Changing an antibody against thioredoxin domain-containing protein 17

The target is thioredoxin domain-containing protein 17 from Cyclophyllidea: MPAKQIYVRSHKEIEEKLEEIFASNGGQKVILLLEGSTDMTGESWNKACQEVETLLEPLLNSASEKTVFLMAEVGNEEAWRDEANFFKKHAIYKLTAIPTLFSFTGPESVAKRLDGPACLDKDALTEFFK

The starting antibody Fv, numbered sequentially along each chain: VH: QVQLQESGPGLVKPSETLSLTCTVSGGSINGLFELWTWIRQSPGKGLEWIGHIRVIGRTAYNPSLKSRLTISIDTSKTQFSLKLSSVTAADTAIYYCVRASYSASDTIWGQGTMVTVSS VL: DIQMTQSPSSLSASVGDRVTITCQASQDISNYLNWYQQKPGKAPKLLIYDATKLQTGVPSRFSGSGSGTDFTFTISSLQPEDIATYFCQHNIYGRMAFGGGTKVEIK

A model of the two together, with the target as the first chain:
């Protein structure tokens, strides 16, 4: 069965979902994608964010049901250019690029991350899901 | 097996709204990157991509149709829908719903439904 | 927007003939080009994806080649059941465009 896929709308929802998943003690692997928001064309304003979704799809389809995949948006291009962006300032995320992938081992514990261009490297991405 | 079935009126009067529903069976609408797509086929324009919606509610529309077009998704009913307003004879076509992804090999087509725009 | 120009629009050939259909994209689409077969009253059926890859269950007489902007679809030995309309299609970033189609008939 493929990975469970969940859209989260805000950083508060990310935190709530992480607490919920890890409280269940199901032995789940939790992966979070942070990417640029969709613009009026229906696609992310950031090209790399569009490309990473293509690469992720087969990995999510082949991942075990113990994998939970979360996706959240960091804002439109204007919001991303703001150095006060929540995800750039937050102690856990400290974003410098998008897309960025995180692997969590607890609600505030990150085991691995891939930043920006590394998310488009198919070998690095495959290894990240291991 | 995931299967898609289009439903809706086969005849729509000019200036009215064409409304179709695609019912998905044998699976769920829960993948974040699956593209729930409408495509139509007419003698004058052949196969034409109308647009798609993702489960998160994001849409992409053919620019030539965008001003008249709404695609919606209802995950609780495992359905997605098409509304095309102010129709004319040029909108007469077979309408297909399609589960697409960025990988073409995983694409699933519905059987298609004929919609005629006529007085 | 990427335009797909497919030719010819129709052709007639004898059983056993080699049939070739071409498709040209207005921009480089790498290998993101697919070929579909459509019979009357049916939805299109995928034959070739990513320019050259044969879909599961499709006979080996069907093949595709090309990359970039110029693509070719070939039926090595036309069979009676191959009477259909054939379409090229690109799919980059979730948007689709189709060629105008090629009707293939038997003489």

Every structure here, and every rise or fall in affinity, is a computational estimate rather than a measurement.

Light Gly94, in CDR-L3, has no steady contact with the target. What does p.Gly94Tyr do?

Prediction: affinity is lower, and the starting design stays. The tyrosine lies against target Glu43 and Gln50 and hydrogen-bonds to Glu53, but light Arg95 loses its salt bridge to target Glu43. The added bulk may disturb its neighbor.

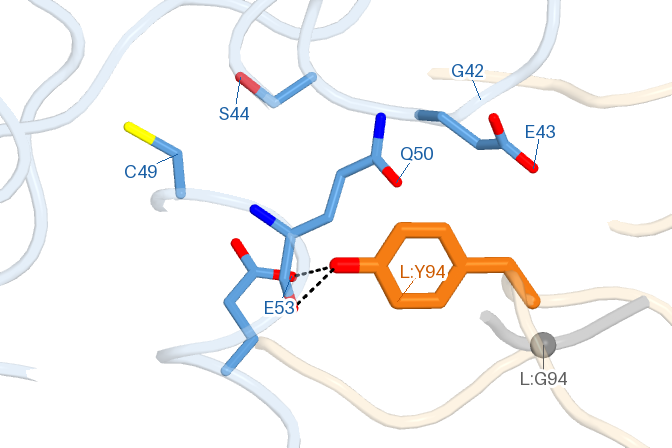
Light p.Gly94Tyr with target Glu43, Gln50 and Glu53, showing the old residue in gray, the new in orange and the target in blue. In every panel, a dashed line is a polar contact in that particular model; a bond that most other predictions lack is treated as absent in the text.

Heavy Arg54, in CDR-H2, forms a salt bridge with target Glu53. How does p.Arg54Tyr fare?

Prediction: affinity is higher, making this the best design so far. Tyr54 only grazes target Glu53, while light Tyr32 gains contact with target Thr54. That salt bridge appears dispensable, though the contacts do not clearly explain the gain.

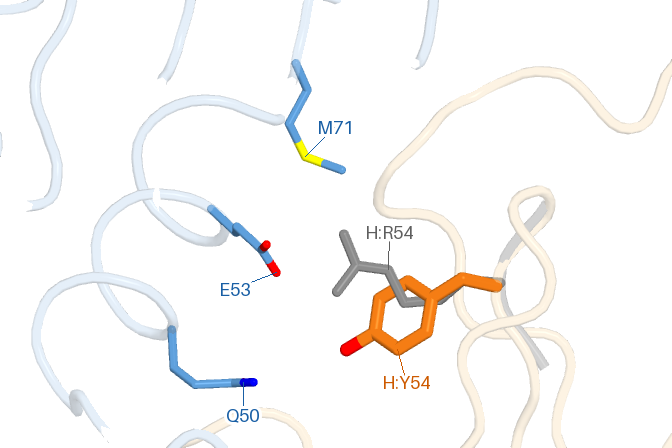
Heavy p.Arg54Tyr with target Gln50, Glu53 and Met71.

Heavy Phe33, in CDR-H1, rests against target Glu53, Leu60, Phe69 and Met71. What follows from p.Phe33His?

Prediction: affinity is much lower, and the change is dropped. The antibody cannot be placed reliably on the target. Histidine is smaller and more polar, and probably suits this largely hydrophobic patch poorly.

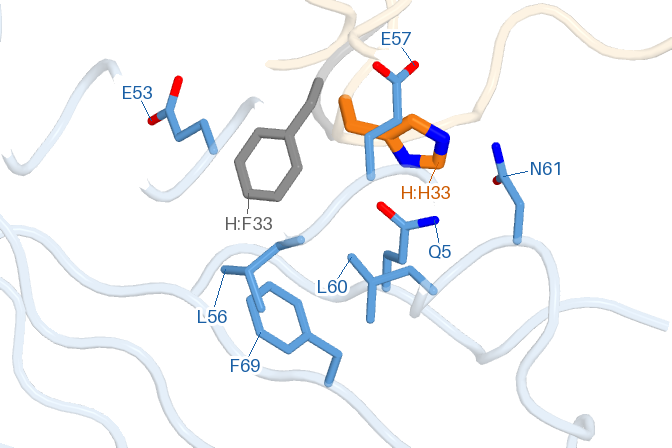
Heavy p.Phe33His, laid onto the earlier pose, with target Glu53, Leu60 and Phe69.

In CDR-H2, heavy Tyr54 grazes target Glu53, and heavy Tyr61 shares a backbone hydrogen bond with target Thr41. What if p.Tyr54Val and p.Tyr61Asp come together?

Prediction: this candidate has far lower affinity and is set aside. Its binding position is uncertain. Both rings are gone and a negative charge is added near an acidic surface, but neither change can be blamed alone.

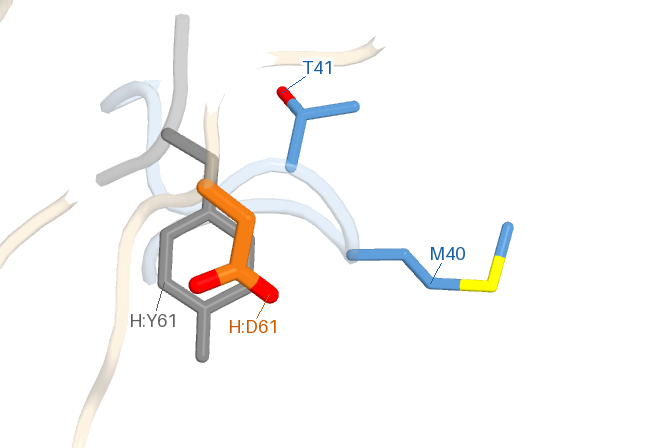
Heavy p.Tyr61Asp with target Met40 and Thr41.

Heavy Ser103, in CDR-H3, hydrogen-bonds to target Glu57 through its backbone. Where does p.Ser103Ile lead?

Prediction: to much lower affinity, so serine stays. Isoleucine touches target Glu57, Pro58 and Asn61, but the hydrogen bond disappears. A branched, nonpolar side chain may keep the loop from settling against this mostly polar stretch of helix.

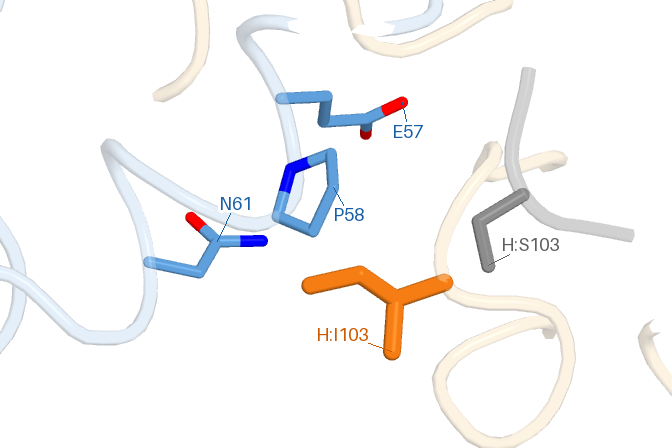
Heavy p.Ser103Ile with target Glu57, Pro58 and Asn61.

Heavy Gly31, in CDR-H1, brushes target Gln5, and heavy Ser103 still bonds to target Glu57. What about p.Gly31Asn with p.Ser103Gln?

Prediction: affinity is higher, and both changes carry forward. Asn31 lies against target Gln5 and hydrogen-bonds to it. Gln103 keeps the backbone bond and reaches target Pro58. Neutral amides plausibly suit both sites, though their contributions cannot be separated.

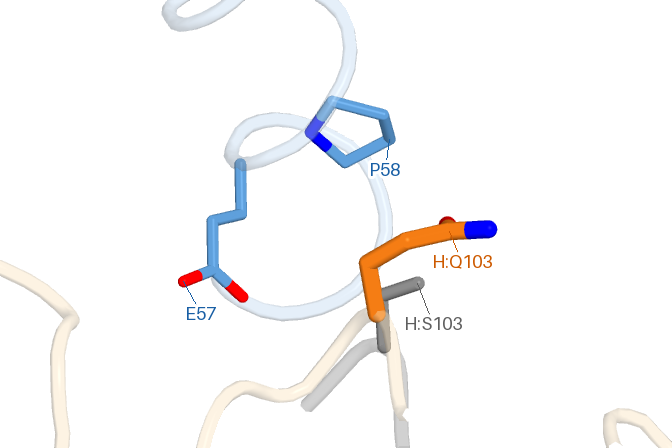
Heavy p.Ser103Gln with target Glu57 and Pro58.

Heavy Tyr54 now skims target Gln50 and Glu53, while light Ile29, in CDR-L1, makes no steady contact. What comes of heavy p.Tyr54Arg with light p.Ile29Val?

Prediction: affinity is far lower, and neither is kept. No dependable binding arrangement emerges. The result agrees with the earlier preference for tyrosine over arginine, although the valine could also contribute.

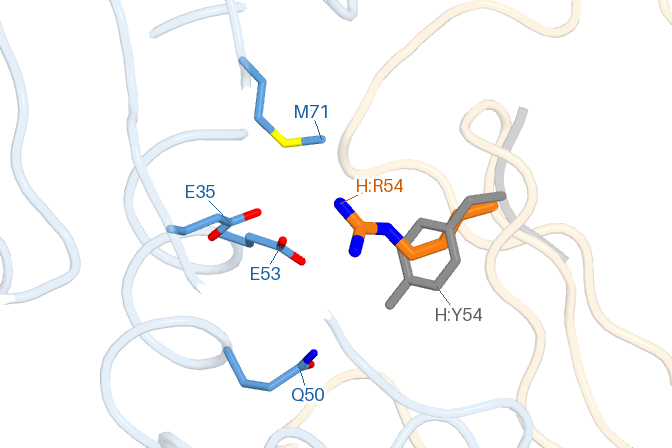
Heavy p.Tyr54Arg, laid onto the earlier pose, with target Glu35, Gln50, Glu53 and Met71.

Heavy Ser105, in CDR-H3, has no steady target contact. Does p.Ser105Glu matter?

Prediction: affinity is higher, and this becomes the best design so far. Glu105 makes no steady contact either. Heavy Phe33 and Gln103 gain contact with target Glu57, while heavy Arg58 loses its bonds to target Thr38 and Glu73. The effect may be indirect, through the shape of the loop.

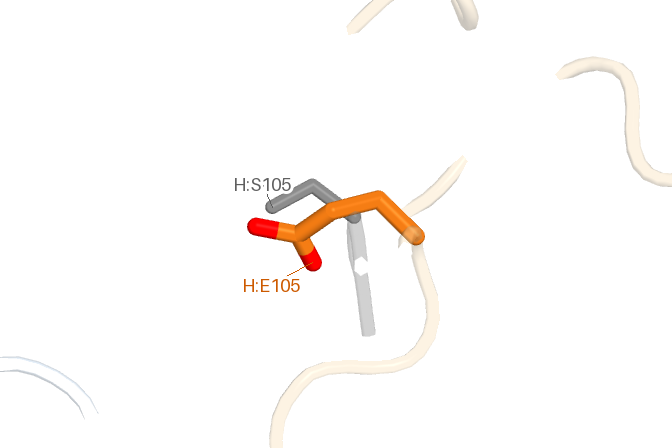
Heavy p.Ser105Glu, with no target residue close enough to draw.

Light Gly94 still makes no steady contact. What happens with p.Gly94Arg?

Prediction: much lower affinity, so glycine remains. The arginine forms a salt bridge with target Glu53, but heavy Gln103 loses its hold on target Glu57, and heavy Asn31 no longer rests against target Gln5. Both large replacements here gain local contacts and cost others, suggesting that this loop needs glycine's small size or flexibility.

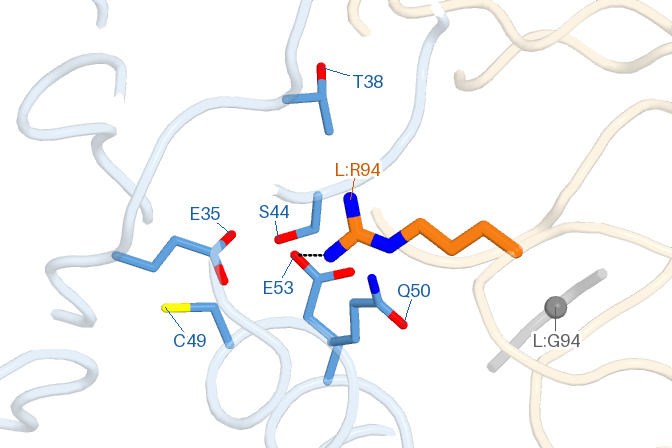
Light p.Gly94Arg with target Glu35, Gln50 and Glu53.

Heavy Asn30, in CDR-H1, brushes target Gln5, and light Met96, in CDR-L3, has no steady contact. What do heavy p.Asn30Thr and light p.Met96Trp bring?

Prediction: higher affinity, and both join the best design so far. Neither new residue steadily touches the target, but heavy Arg58 regains its salt bridge to target Glu73. Either change might help by supporting the binding loops.

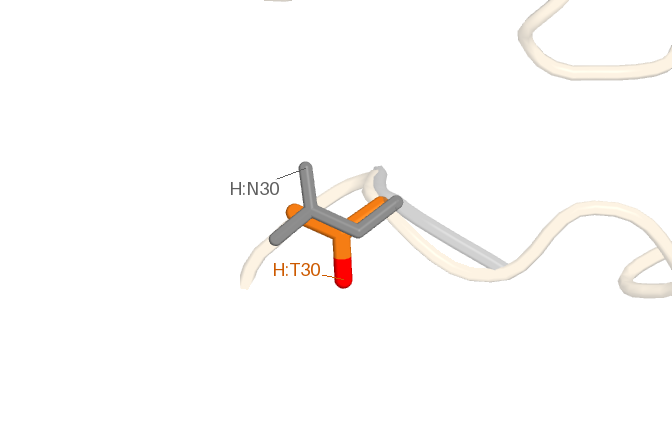
Heavy p.Asn30Thr, with no target residue close enough to draw.

Heavy Tyr61 now lies against target Met40, their backbones hydrogen-bonded, and heavy Ser101, in CDR-H3, hydrogen-bonds to target Glu57. How do p.Tyr61Leu and p.Ser101Tyr fare?

Prediction: affinity is far lower, and the pair is discarded. The model finds no trustworthy placement. Tyrosine may be too large for the serine's spot, or leucine a poor substitute beside target Met40.

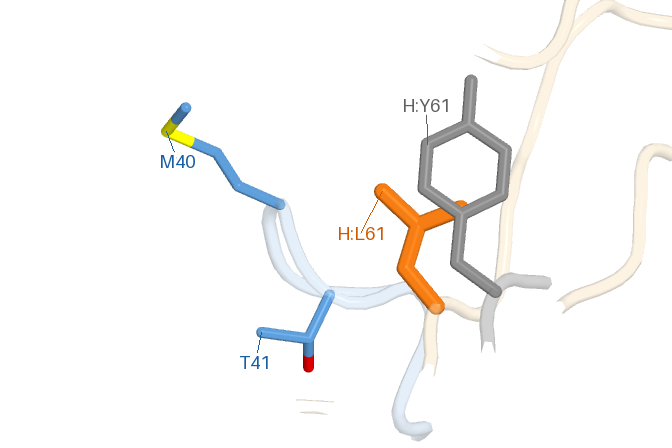
Heavy p.Tyr61Leu with target Met40 and Thr41.

In CDR-H3, heavy Gln103 hydrogen-bonds to target Thr54 and Glu57 and touches Pro58, while heavy Asp106 grazes target Asn61. What if p.Gln103Glu accompanies p.Asp106Asn?

Prediction: neither is kept, because affinity is much lower. Glu103 retains the backbone bond and gains a bond to target Asn61, but loses glutamine's other hydrogen bonds. Asn106 still only grazes the target, and heavy Tyr61 lets go of target Met40. Negative charge beside target Glu57 is a plausible cause, though it is not isolated.

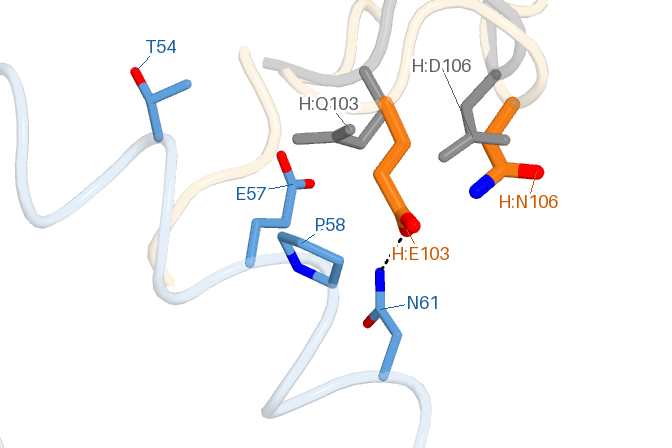
Heavy p.Gln103Glu and p.Asp106Asn with target Thr54, Glu57, Pro58 and Asn61.

Heavy Arg58, in CDR-H2, forms salt bridges with target Glu35, Glu53 and Glu73. What does p.Arg58Met do?

Prediction: affinity is far lower, and arginine stays. The complex has no reliable arrangement. Methionine is long but uncharged, so it probably leaves this cluster of glutamates without a partner.

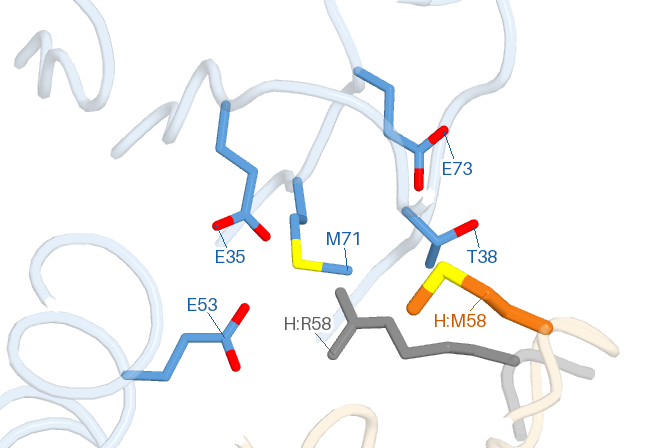
Heavy p.Arg58Met with target Glu35, Glu53 and Glu73.

Heavy Tyr61 holds target Met40. Heavy Tyr102, in CDR-H3, lies along target Glu53, Thr54 and Glu57, hydrogen-bonding to both glutamates. What follows from p.Tyr61Asn with p.Tyr102Asn?

Prediction: this candidate's affinity is much lower, and both tyrosines remain. Heavy Asn61 only skims target Met40 and Thr41. Heavy Asn102 touches target Thr54 and bonds to Glu57 but loses Glu53. The small amides probably cannot cover what the rings did.

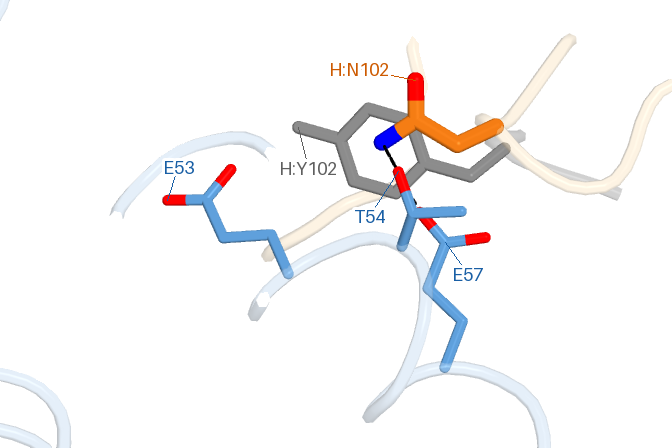
Heavy p.Tyr102Asn with target Glu53, Thr54 and Glu57.

With heavy Tyr61 against target Met40 and heavy Ser101 bonded to target Glu57, what about p.Tyr61Leu with p.Ser101Ala?

Prediction: far lower affinity, leaving the best design so far unchanged. Leu61 merely brushes target Thr41. Ala101, lacking a hydroxyl, cannot make serine's bond, and heavy Gln103 also loses a bond to target Glu57. Either site could account for the fall.

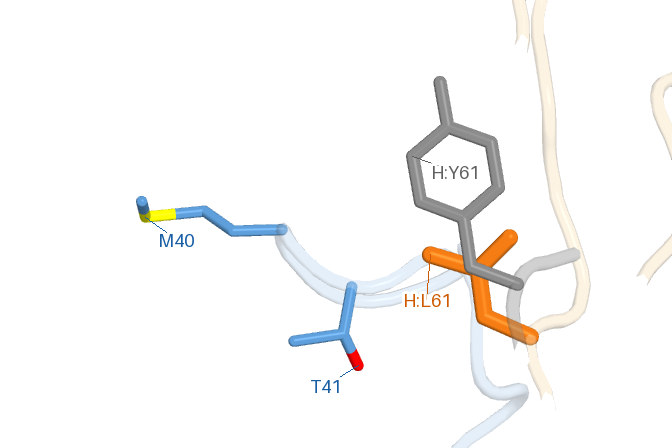
Heavy p.Tyr61Leu with target Met40 and Thr41.

Heavy Tyr102 still spans target Glu53, Thr54 and Glu57. How does p.Tyr102Leu fare alone?

Prediction: affinity is lower, so tyrosine is retained. Leucine touches target Glu53 and Thr54 and keeps the backbone bond to Glu57, but cannot hydrogen-bond to Glu53. Heavy Asp106 comes close to the like-charged target Glu57, and heavy Tyr61 loses target Met40. Hydrophobic bulk alone seems insufficient here.

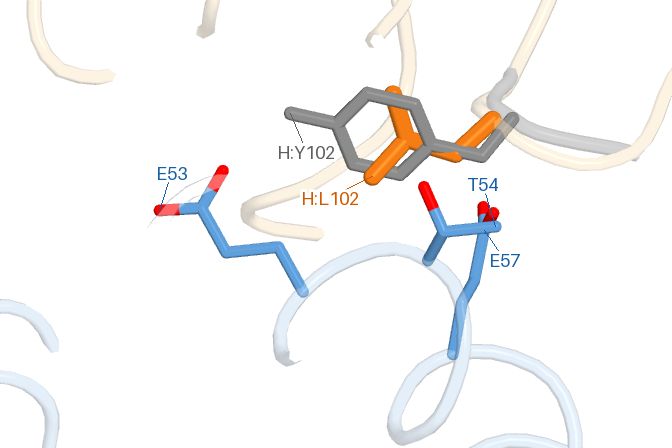
Heavy p.Tyr102Leu with target Glu53, Thr54 and Glu57.

Heavy Asp106 grazes target Asn61, while light Arg95, in CDR-L3, bonds to the backbone of target Thr41 and rests against Glu43. What comes of heavy p.Asp106Gly with light p.Arg95Asn?

Prediction: affinity is lower, and both are dropped. Gly106 makes no steady contact. Asn95 hydrogen-bonds to target Glu43 but loses Thr41, and light Tyr93 loses its bond to target Glu51. Arginine's reach and charge may suit this target loop better, though the glycine could share responsibility.

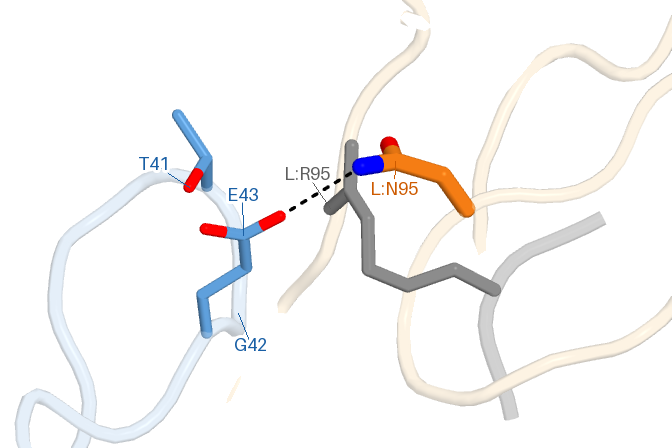
Light p.Arg95Asn with target Thr41, Gly42 and Glu43.

The best design overall carries heavy p.Asn30Thr, p.Gly31Asn, p.Arg54Tyr, p.Ser103Gln and p.Ser105Glu, with light p.Met96Trp. Its predicted affinity is far higher than at the start, and its interface is modelled confidently.

Its sequence is: VH: QVQLQESGPGLVKPSETLSLTCTVSGGSITNLFELWTWIRQSPGKGLEWIGHIYVIGRTAYNPSLKSRLTISIDTSKTQFSLKLSSVTAADTAIYYCVRASYQAEDTIWGQGTMVTVSS VL: DIQMTQSPSSLSASVGDRVTITCQASQDISNYLNWYQQKPGKAPKLLIYDATKLQTGVPSRFSGSGSGTDFTFTISSLQPEDIATYFCQHNIYGRWAFGGGTKVEIK

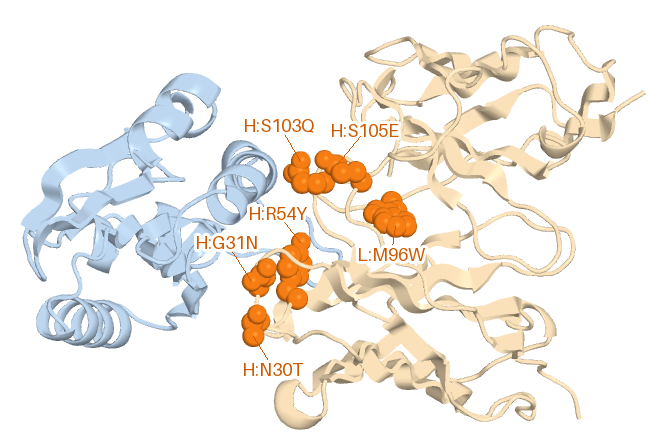
The final complex, with the target pale blue, the antibody pale orange and the changed side chains as orange spheres.

So what does this target want? The predictions favor hydrophobic side chains at heavy Leu32 and Phe33, covering the patch around target Phe69 and Met71, and a positive charge at heavy Arg58, facing target Glu35, Glu53 and Glu73. Along the target helix from Glu53 to Pro58, they favor uncharged hydrogen-bonding groups: a small hydroxyl at heavy Ser101, a ring with a hydroxyl at Tyr102 and an amide at Gln103. They also favor tyrosine at heavy position 54. Heavy Asn31, heavy Tyr61 and light Arg95 hold target Gln5, Met40 and Thr41 respectively, though none is changed in isolation.

The predictions argue against bulk at light position 94, histidine at heavy 33, losing the charge at heavy 58, and isoleucine or probably glutamate at heavy 103. A new salt bridge is no guarantee of higher predicted affinity, and residues without any steady target contact can still raise it.